Side-chain swaps in a minibinder against a Strongyloidea tetratricopeptide repeat protein

A phenylalanine stood out on the helical surface of the target, presenting its ring beside a strip of alanine and leucine bordered by charged residues. The target was the tetratricopeptide repeat protein 21A/21B C-terminal ARM domain-containing protein from Strongyloidea, possibly a single domain of it, and its partner was a 73-residue minibinder. All structures and binding outcomes described here were computed, and none was measured.

Target sequence: MGVKDLTIFQSSIKAFEFLGYLREREQKFNDAAANYDDAWKLSRMRNPSIGYKLAYNLLKCKRLFDCIEVCHHVLKLYPTYPKIKKEIMDKARLSIRS

Starting binder sequence: MNLSREELERLVRALLDALGRKAADNPYFMGVYNRLAAAFERYKASMSIEDKRELQEIIDGLIRDYEAFKAAQ

The predicted pose of the binder on its target:
């Protein structure tokens, strides 16, 4: 009963990720970010893979300050998380300055 | 660890929208769409725990099937 409920809850997080992925494939980056944001918050902002996907889509739809905020949160918990600084946060900072 | 009512409804509406866009060309997505839509109507009418669980189990099945499909690639 409790184990089944936990499994269903984890599937719901994965369902929001799935929806985010589908919208991302359709190049609907703002919609993708909204779905990844739901997954991110349901995972209590502790899943760096979801944080990365959210930040990527925020960058792609030019929500640059939101993007950087997510990157900071991931790096606060996982200071060496691969690629998020170079591939996302630095690009967002450059876009703000340009 | 359960979704709030609002979170579940938002997820189901988003899934129906995505599945509906793909259903015409894919019998699997059509099947899930139809089951999810019917279960959602029952849940909205009853607000019962049983109907909520059915929604969640349909979603779980979709995700398990998707993960199995990915693993077979």
């Amino acid at each position: 009963m409790g184990v089944k409920d936990l499994t269903i809850f984890q599937s719901s997080i994965k369902a929001f990720e799935f929806l985010g992925y589908l919208r991302e494939r359709e190049q609907k980056f703002n919609d993708a970010a909204a779905n990844y944001d739901d997954a991110w918050k349901l995972s209590r902002m502790r899943n760096p893979s979801i944080g990365y996907k959210l930040a990527y889509n925020l960058l792609k739809c030019k929500r640059l300050f939101d993007c950087i905020e997510v990157c900071h949160h991931v790096l606060k918990l996982y200071p060496t998380y691969p690629k998020i600084k170079k591939e996302i946060m630095d690009k967002a900072r450059l876009s703000i300055r340009s | 660890m359960n979704l709030s009512r609002e979170e579940l409804e938002r997820l189901v509406r988003a899934l129906l929208d995505a599945l509906g866009r793909k259903a015409a060309d894919n019998p699997y997505f059509m099947g899930v769409y139809n089951r999810l839509a019917a279960a959602f109507e029952r849940y909205k009418a009853s607000m019962s725990i049983e109907d909520k669980r059915e929604l969640q189990e349909i979603i779980d099945g979709l995700i398990r099937d998707y993960e199995a499909f990915k693993a077979a690639q």

The binder's first helix laid L11, A14 and L15 along the target strip running from S12 to L19, and its third helix brought I63 and Y66 against that phenylalanine, target F18. Each candidate was made from, and compared with, the best design so far, termed the working design.

L11G/E67W was predicted to render the binder far less potent. Binder L11 had nestled against target S12, A15 and F16, and binder E67 had formed a salt bridge with target K14. The variant could not be placed reliably. Losing either the nonpolar packing or the charge pair could account for this, and glycine also tends to destabilize helices.

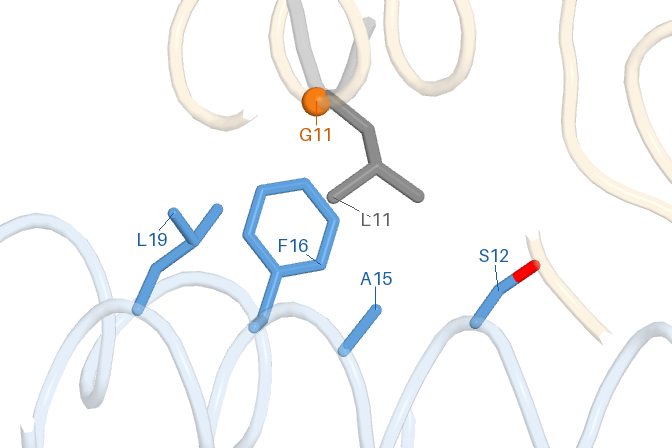
L11G, laid onto the earlier pose near target S12, A15, F16 and L19, with the old side chain gray, the new orange and target residues blue. Dashes in these pictures mark polar contacts in a single prediction; some don't hold up in repeat predictions, and the text doesn't count them.

In the M1P variant, the binder's modelled hold was far stronger, and this candidate became the working design. The terminal methionine had rested on target F9. Proline kept that contact and added target M1, while binder R53 gained a salt bridge to target D5 and packing against target I8. A compact, rigid ring may settle against an aromatic face more easily than a flexible chain.

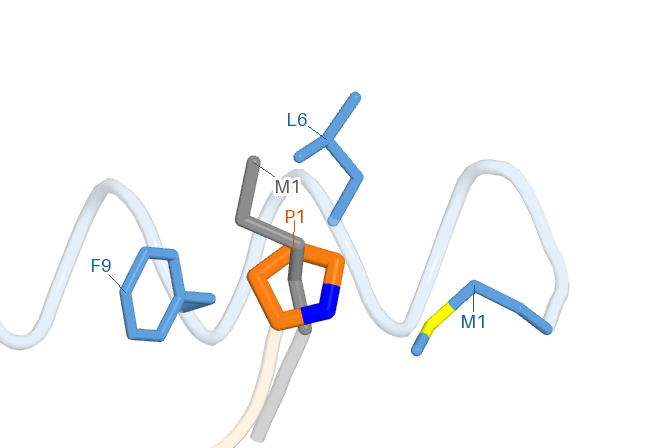
M1P beside target M1, L6 and F9.

With L11E/Q56R, the complex was expected to be far less stable. The binder adopted a different pose, in which E11 only grazed target G2 and V3, and R56 had no lasting contact to replace glutamine's packing on target I8. The cost of burying a carboxylate beside target A15 and F16 was a plausible cause, although neither swap was isolated.

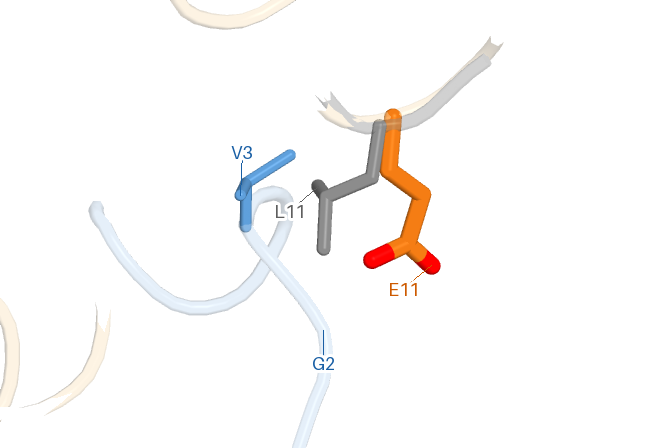
L11E near target G2 and V3, with the old binder laid onto the new pose.

The K22L/D25E variant was predicted to associate far more readily, and both swaps joined M1P in the working design. Binder K22 had by then no stable target contact, and its replacement only brushed target F18 and L22. Binder loop position 25 made no lasting contact as either acid. Leucine may suit those nonpolar surroundings better than lysine, but the contacts did not explain so large a gain or show which swap produced it.

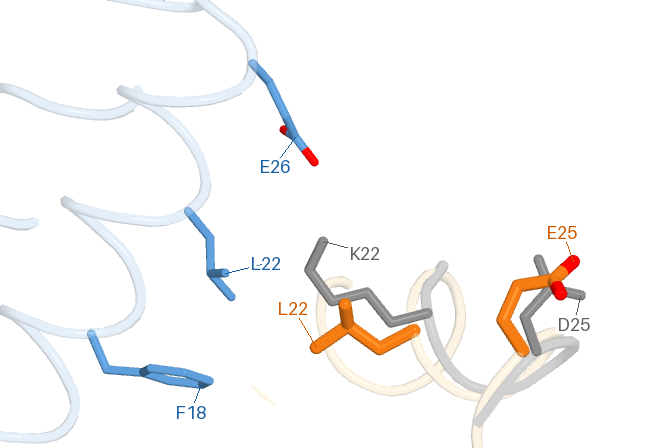
K22L/D25E with target F18, L22 and E26.

The computed effect of L11M/Y66F on binding was detrimental. Binder M11 still lay against target S12, A15 and F16, and binder F66 against target F18. Elsewhere, binder R21, L22 and F69 gained packing, but binder L3 lost target F9, binder A14 lost target L19, and the bridge from binder R53 to target D5 broke. Even these conservative swaps apparently redistributed contact along the interface.

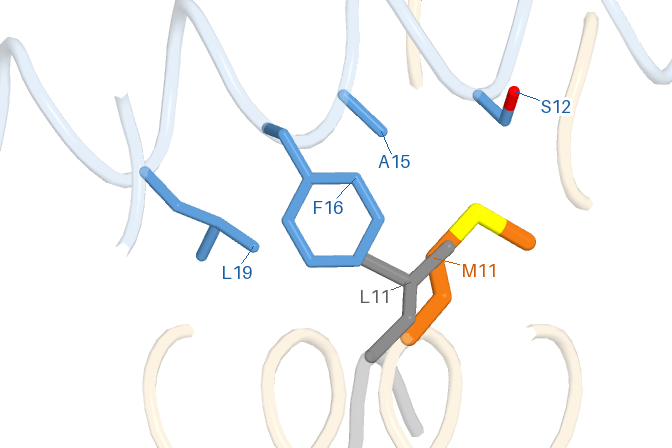
L11M among target S12, A15, F16 and L19.

P1M/N34D made the binder less sticky toward the target in the prediction. Methionine rested on target F9 as proline had, and position 34, in the binder's second helix, had no persistent contact before or after. The salt bridge from binder E57 to target K4 disappeared, although neither swap involved it directly.

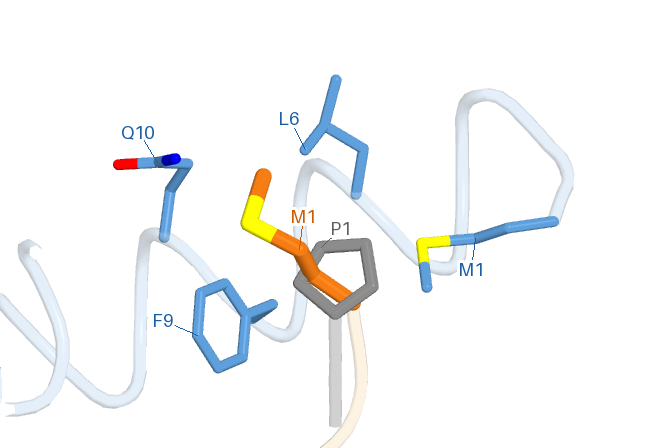
P1M with target M1, L6, F9 and Q10.

P1M alone was also predicted to render the binder less potent, so N34D was not needed for a loss. Methionine reached target L6 as well as F9, yet the wider contact brought no benefit. This supported the inference that proline's shape or rigidity mattered more than reach.

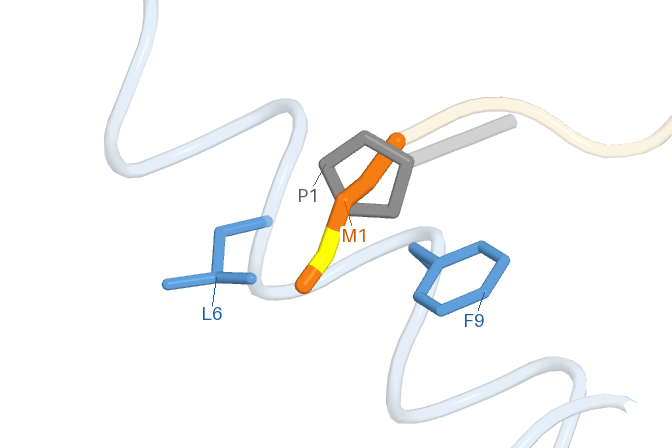
P1M beside target L6 and F9.

In the A18V/I59F variant, the modelled hold was far weaker. Binder A18 had lightly touched target L19 and L22, and binder I59 had skimmed target S11 and A15. With both enlarged, no dependable binding arrangement emerged. Light contact need not mean spare room, and either larger side chain may have crowded the helices.

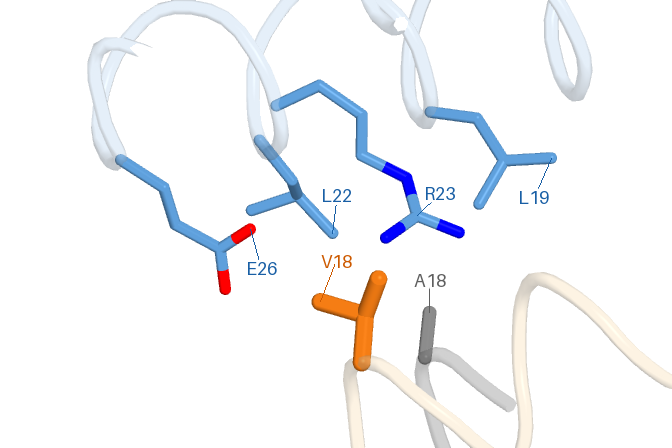
A18V with target L19, L22, R23 and E26.

Once the binder acquired Q56E/Y66R, the complex was expected to be far less stable. Binder Q56 had packed against target I8 and binder Y66 against target F18, whereas the variant's position was uncertain. Each swap offered a charge to a hydrophobic partner, a likely mismatch at both sites.

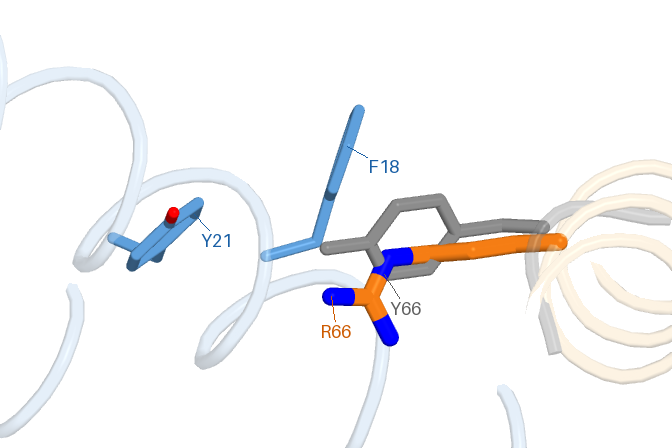
Y66R, laid onto the earlier pose near target F18 and Y21.

The A14F/Y66E variant was predicted to associate far less readily. It had no trustworthy placement in which to trace the former contacts of binder A14 with target L19 and binder Y66 with target F18. Phenylalanine may have been too bulky for the alanine's space, while glutamate removed an aromatic partner for the target's ring.

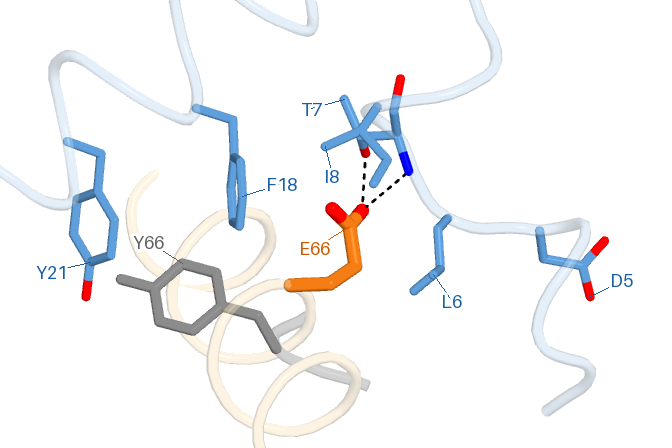
Y66E with target D5, L6, T7, I8, F18 and Y21.

The computed effect of L3H/D60S was strongly detrimental. Binder L3 had lain against target F9, S12 and L42, while binder D60 had touched target I8 and hydrogen-bonded to target S11. The variant found no convincing pose. Histidine was probably too polar for the leucine's setting, or serine too short to stand in for aspartate, and both may have applied.

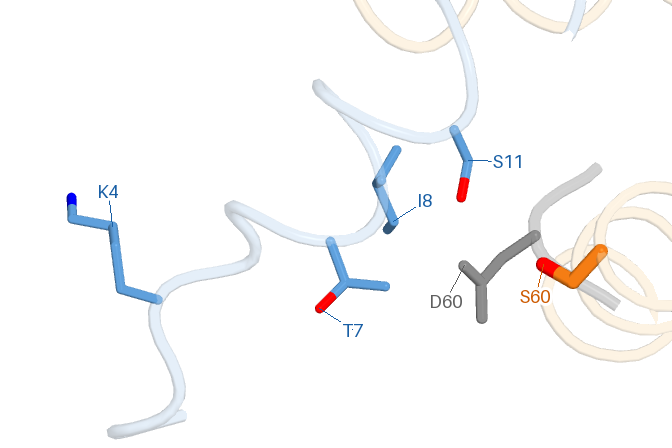
D60S near target K4, T7, I8 and S11.

L11E/R64V left the modelled binder far less sticky, with no reliable position on the target. Binder R64 had made no lasting contact, whereas binder L11 had sat against target S12, A15 and F16. Suspicion therefore fell again on a buried glutamate, although valine could also have weakened the third helix.

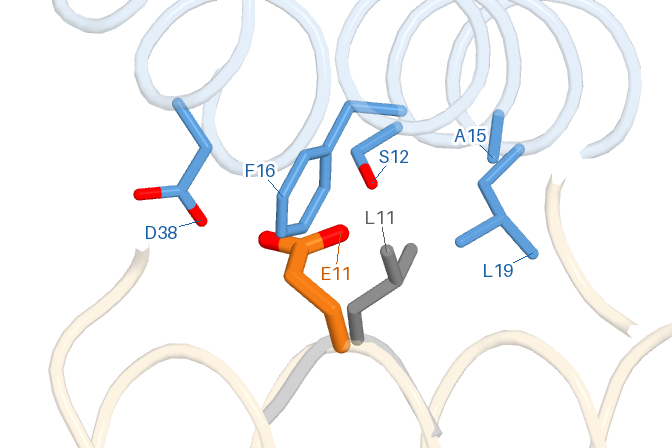
L11E, laid onto the earlier pose among target S12, A15, F16, L19 and D38.

I63V was predicted to render the binder far less potent. Valine met the same target residues as isoleucine, namely S11, K14 and A15, but binder R53 lost its contacts with target D5 and I8, and binder E67 no longer packed against target K14. Removing one methylene group was enough, suggesting that isoleucine's full volume helped seat the third helix.

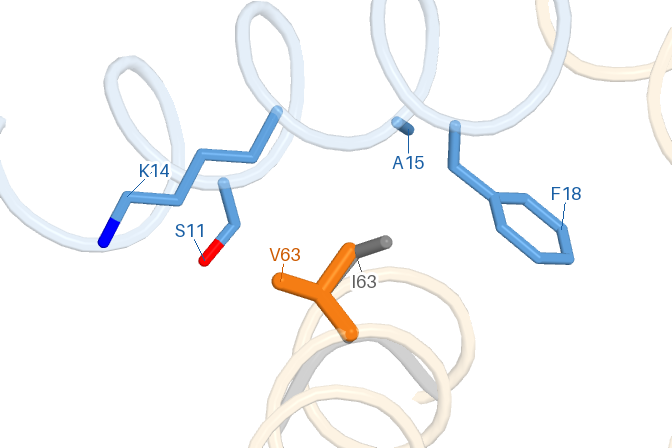
I63V against target S11, K14, A15 and F18.

In the L15Y variant, the computed hold was far weaker. Leucine had rested on target L19, and tyrosine extended this to target A15 and F18, with a hydrogen bond to the backbone of target A15. Other packing appeared too, but binder L3 lost target F9 and L42, and binder L11 lost target S12. The large ring seemed to win local contacts at the expense of the established fit.

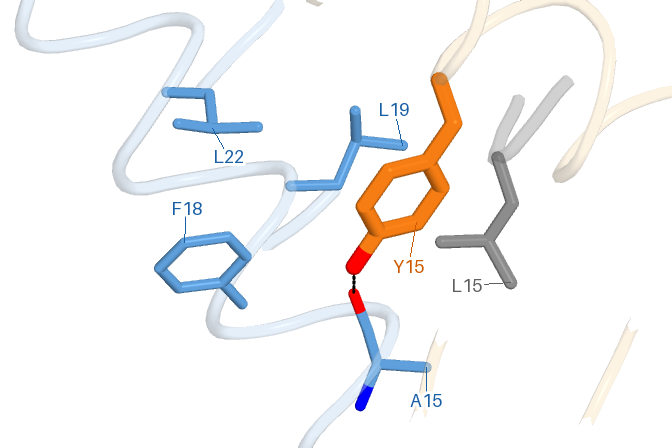
L15Y among target A15, F18, L19 and L22.

With E7I/A18V, the complex was expected to be far less stable. Glancing contacts became firm ones, between binder I7 and target F16 and L42, and between binder V18 and target L19 and L22. Binder I63 meanwhile gained target F18 and lost target S11. The added packing did not explain the loss. Both candidates containing A18V fared badly, perhaps because a β-branched residue suited this helical position poorly, but it was never tested alone.

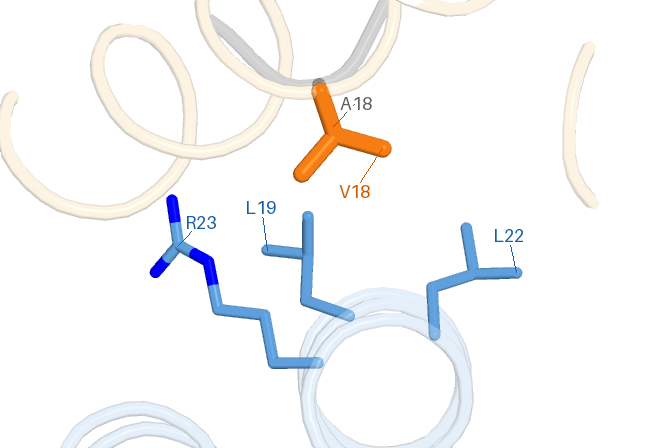
A18V beside target L19, L22 and R23.

The A14M/L15M variant was predicted to associate far less readily. Both positions had touched target L19, but in a shifted pose binder M14 met target F16, D38 and L42, and binder M15 met target S12, A15 and F16, the patch held by L11 in the working design. Binder P1 lost target F9, and binder L3 lost target S12 and L42. The longer side chains appeared to move the helix out of register.

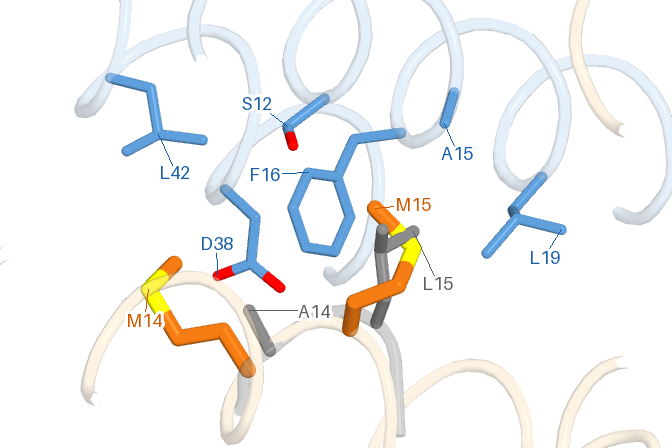
A14M/L15M with target S12, A15, F16, L19, D38 and L42, the old binder laid onto the new pose.

The modelled effect of R10K/L15V was strongly detrimental. Binder R10 had formed a salt bridge with target D38 and binder L15 had leaned on target L19, but the variant could not be positioned with confidence. Charge and hydrophobicity were preserved, so the shorter reach or altered shape of one or both side chains was the likelier cause.

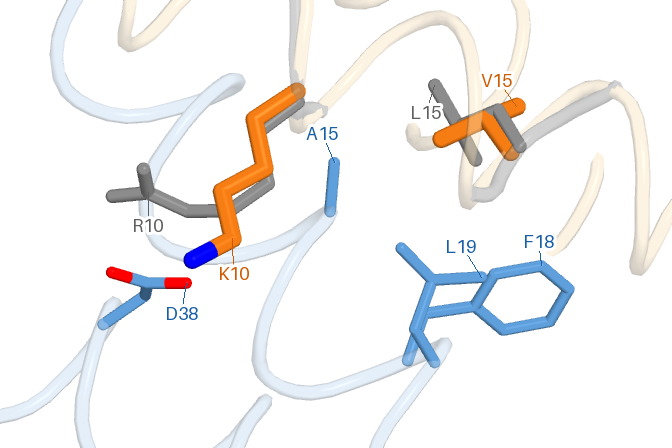
R10K/L15V, laid onto the earlier pose near target A15, F18, L19 and D38.

A14S left the binder about as sticky as before in the prediction, and the swap was not carried forward. Serine kept alanine's contact with target L19, although binder E67 lost its packing and salt bridge with target K14. Given the candidates with phenylalanine and methionine here, small size seemed more important than strict hydrophobicity.

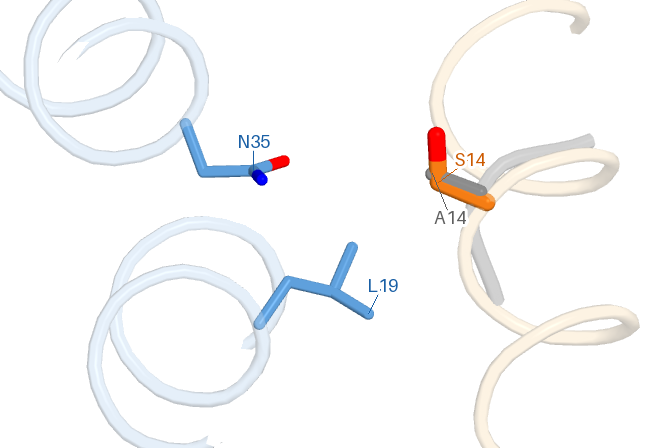
A14S beside target L19 and N35.

The best design overall was M1P/K22L/D25E, which had a confidently modelled interface and was predicted to bind far better than the starting design.

Final binder sequence: PNLSREELERLVRALLDALGRLAAENPYFMGVYNRLAAAFERYKASMSIEDKRELQEIIDGLIRDYEAFKAAQ

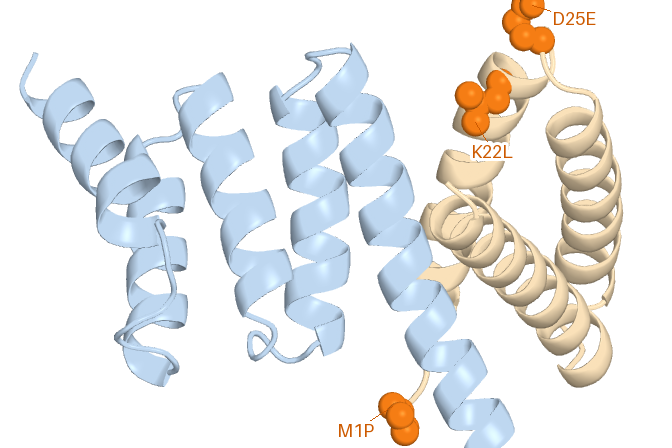
The whole final complex, with the target pale blue, the binder pale orange and the M1P/K22L/D25E side chains as orange spheres.

Taken together, the predictions favored a closely sized nonpolar core. On the binder, this meant isoleucine at 63 against target S11, K14 and A15, leucine at 15 against target L19, and a small residue, alanine or serine, at 14. Single swaps informed each of these choices. Paired swaps pointed less directly to leucine at 11 against target S12, A15 and F16, leucine at 3 beside target F9 and L42, alanine at 18, and tyrosine at 66 against target F18.

The predicted gains came at the margins, from proline at binder position 1 next to target F9, and from leucine at 22 together with glutamate at 25. Around the core, binder R10, R21, R53, E57 and E67 paired with target D38, E26, D5, K4 and K14 respectively, and binder D60 hydrogen-bonded to target S11. None of these polar residues was swapped alone, and the bridge to target K14 could be lost at little apparent cost. The predictions disfavored designs that put charge against the hydrophobic strip, added bulk where the helices already met, or shortened core side chains, even when the result touched more of the target.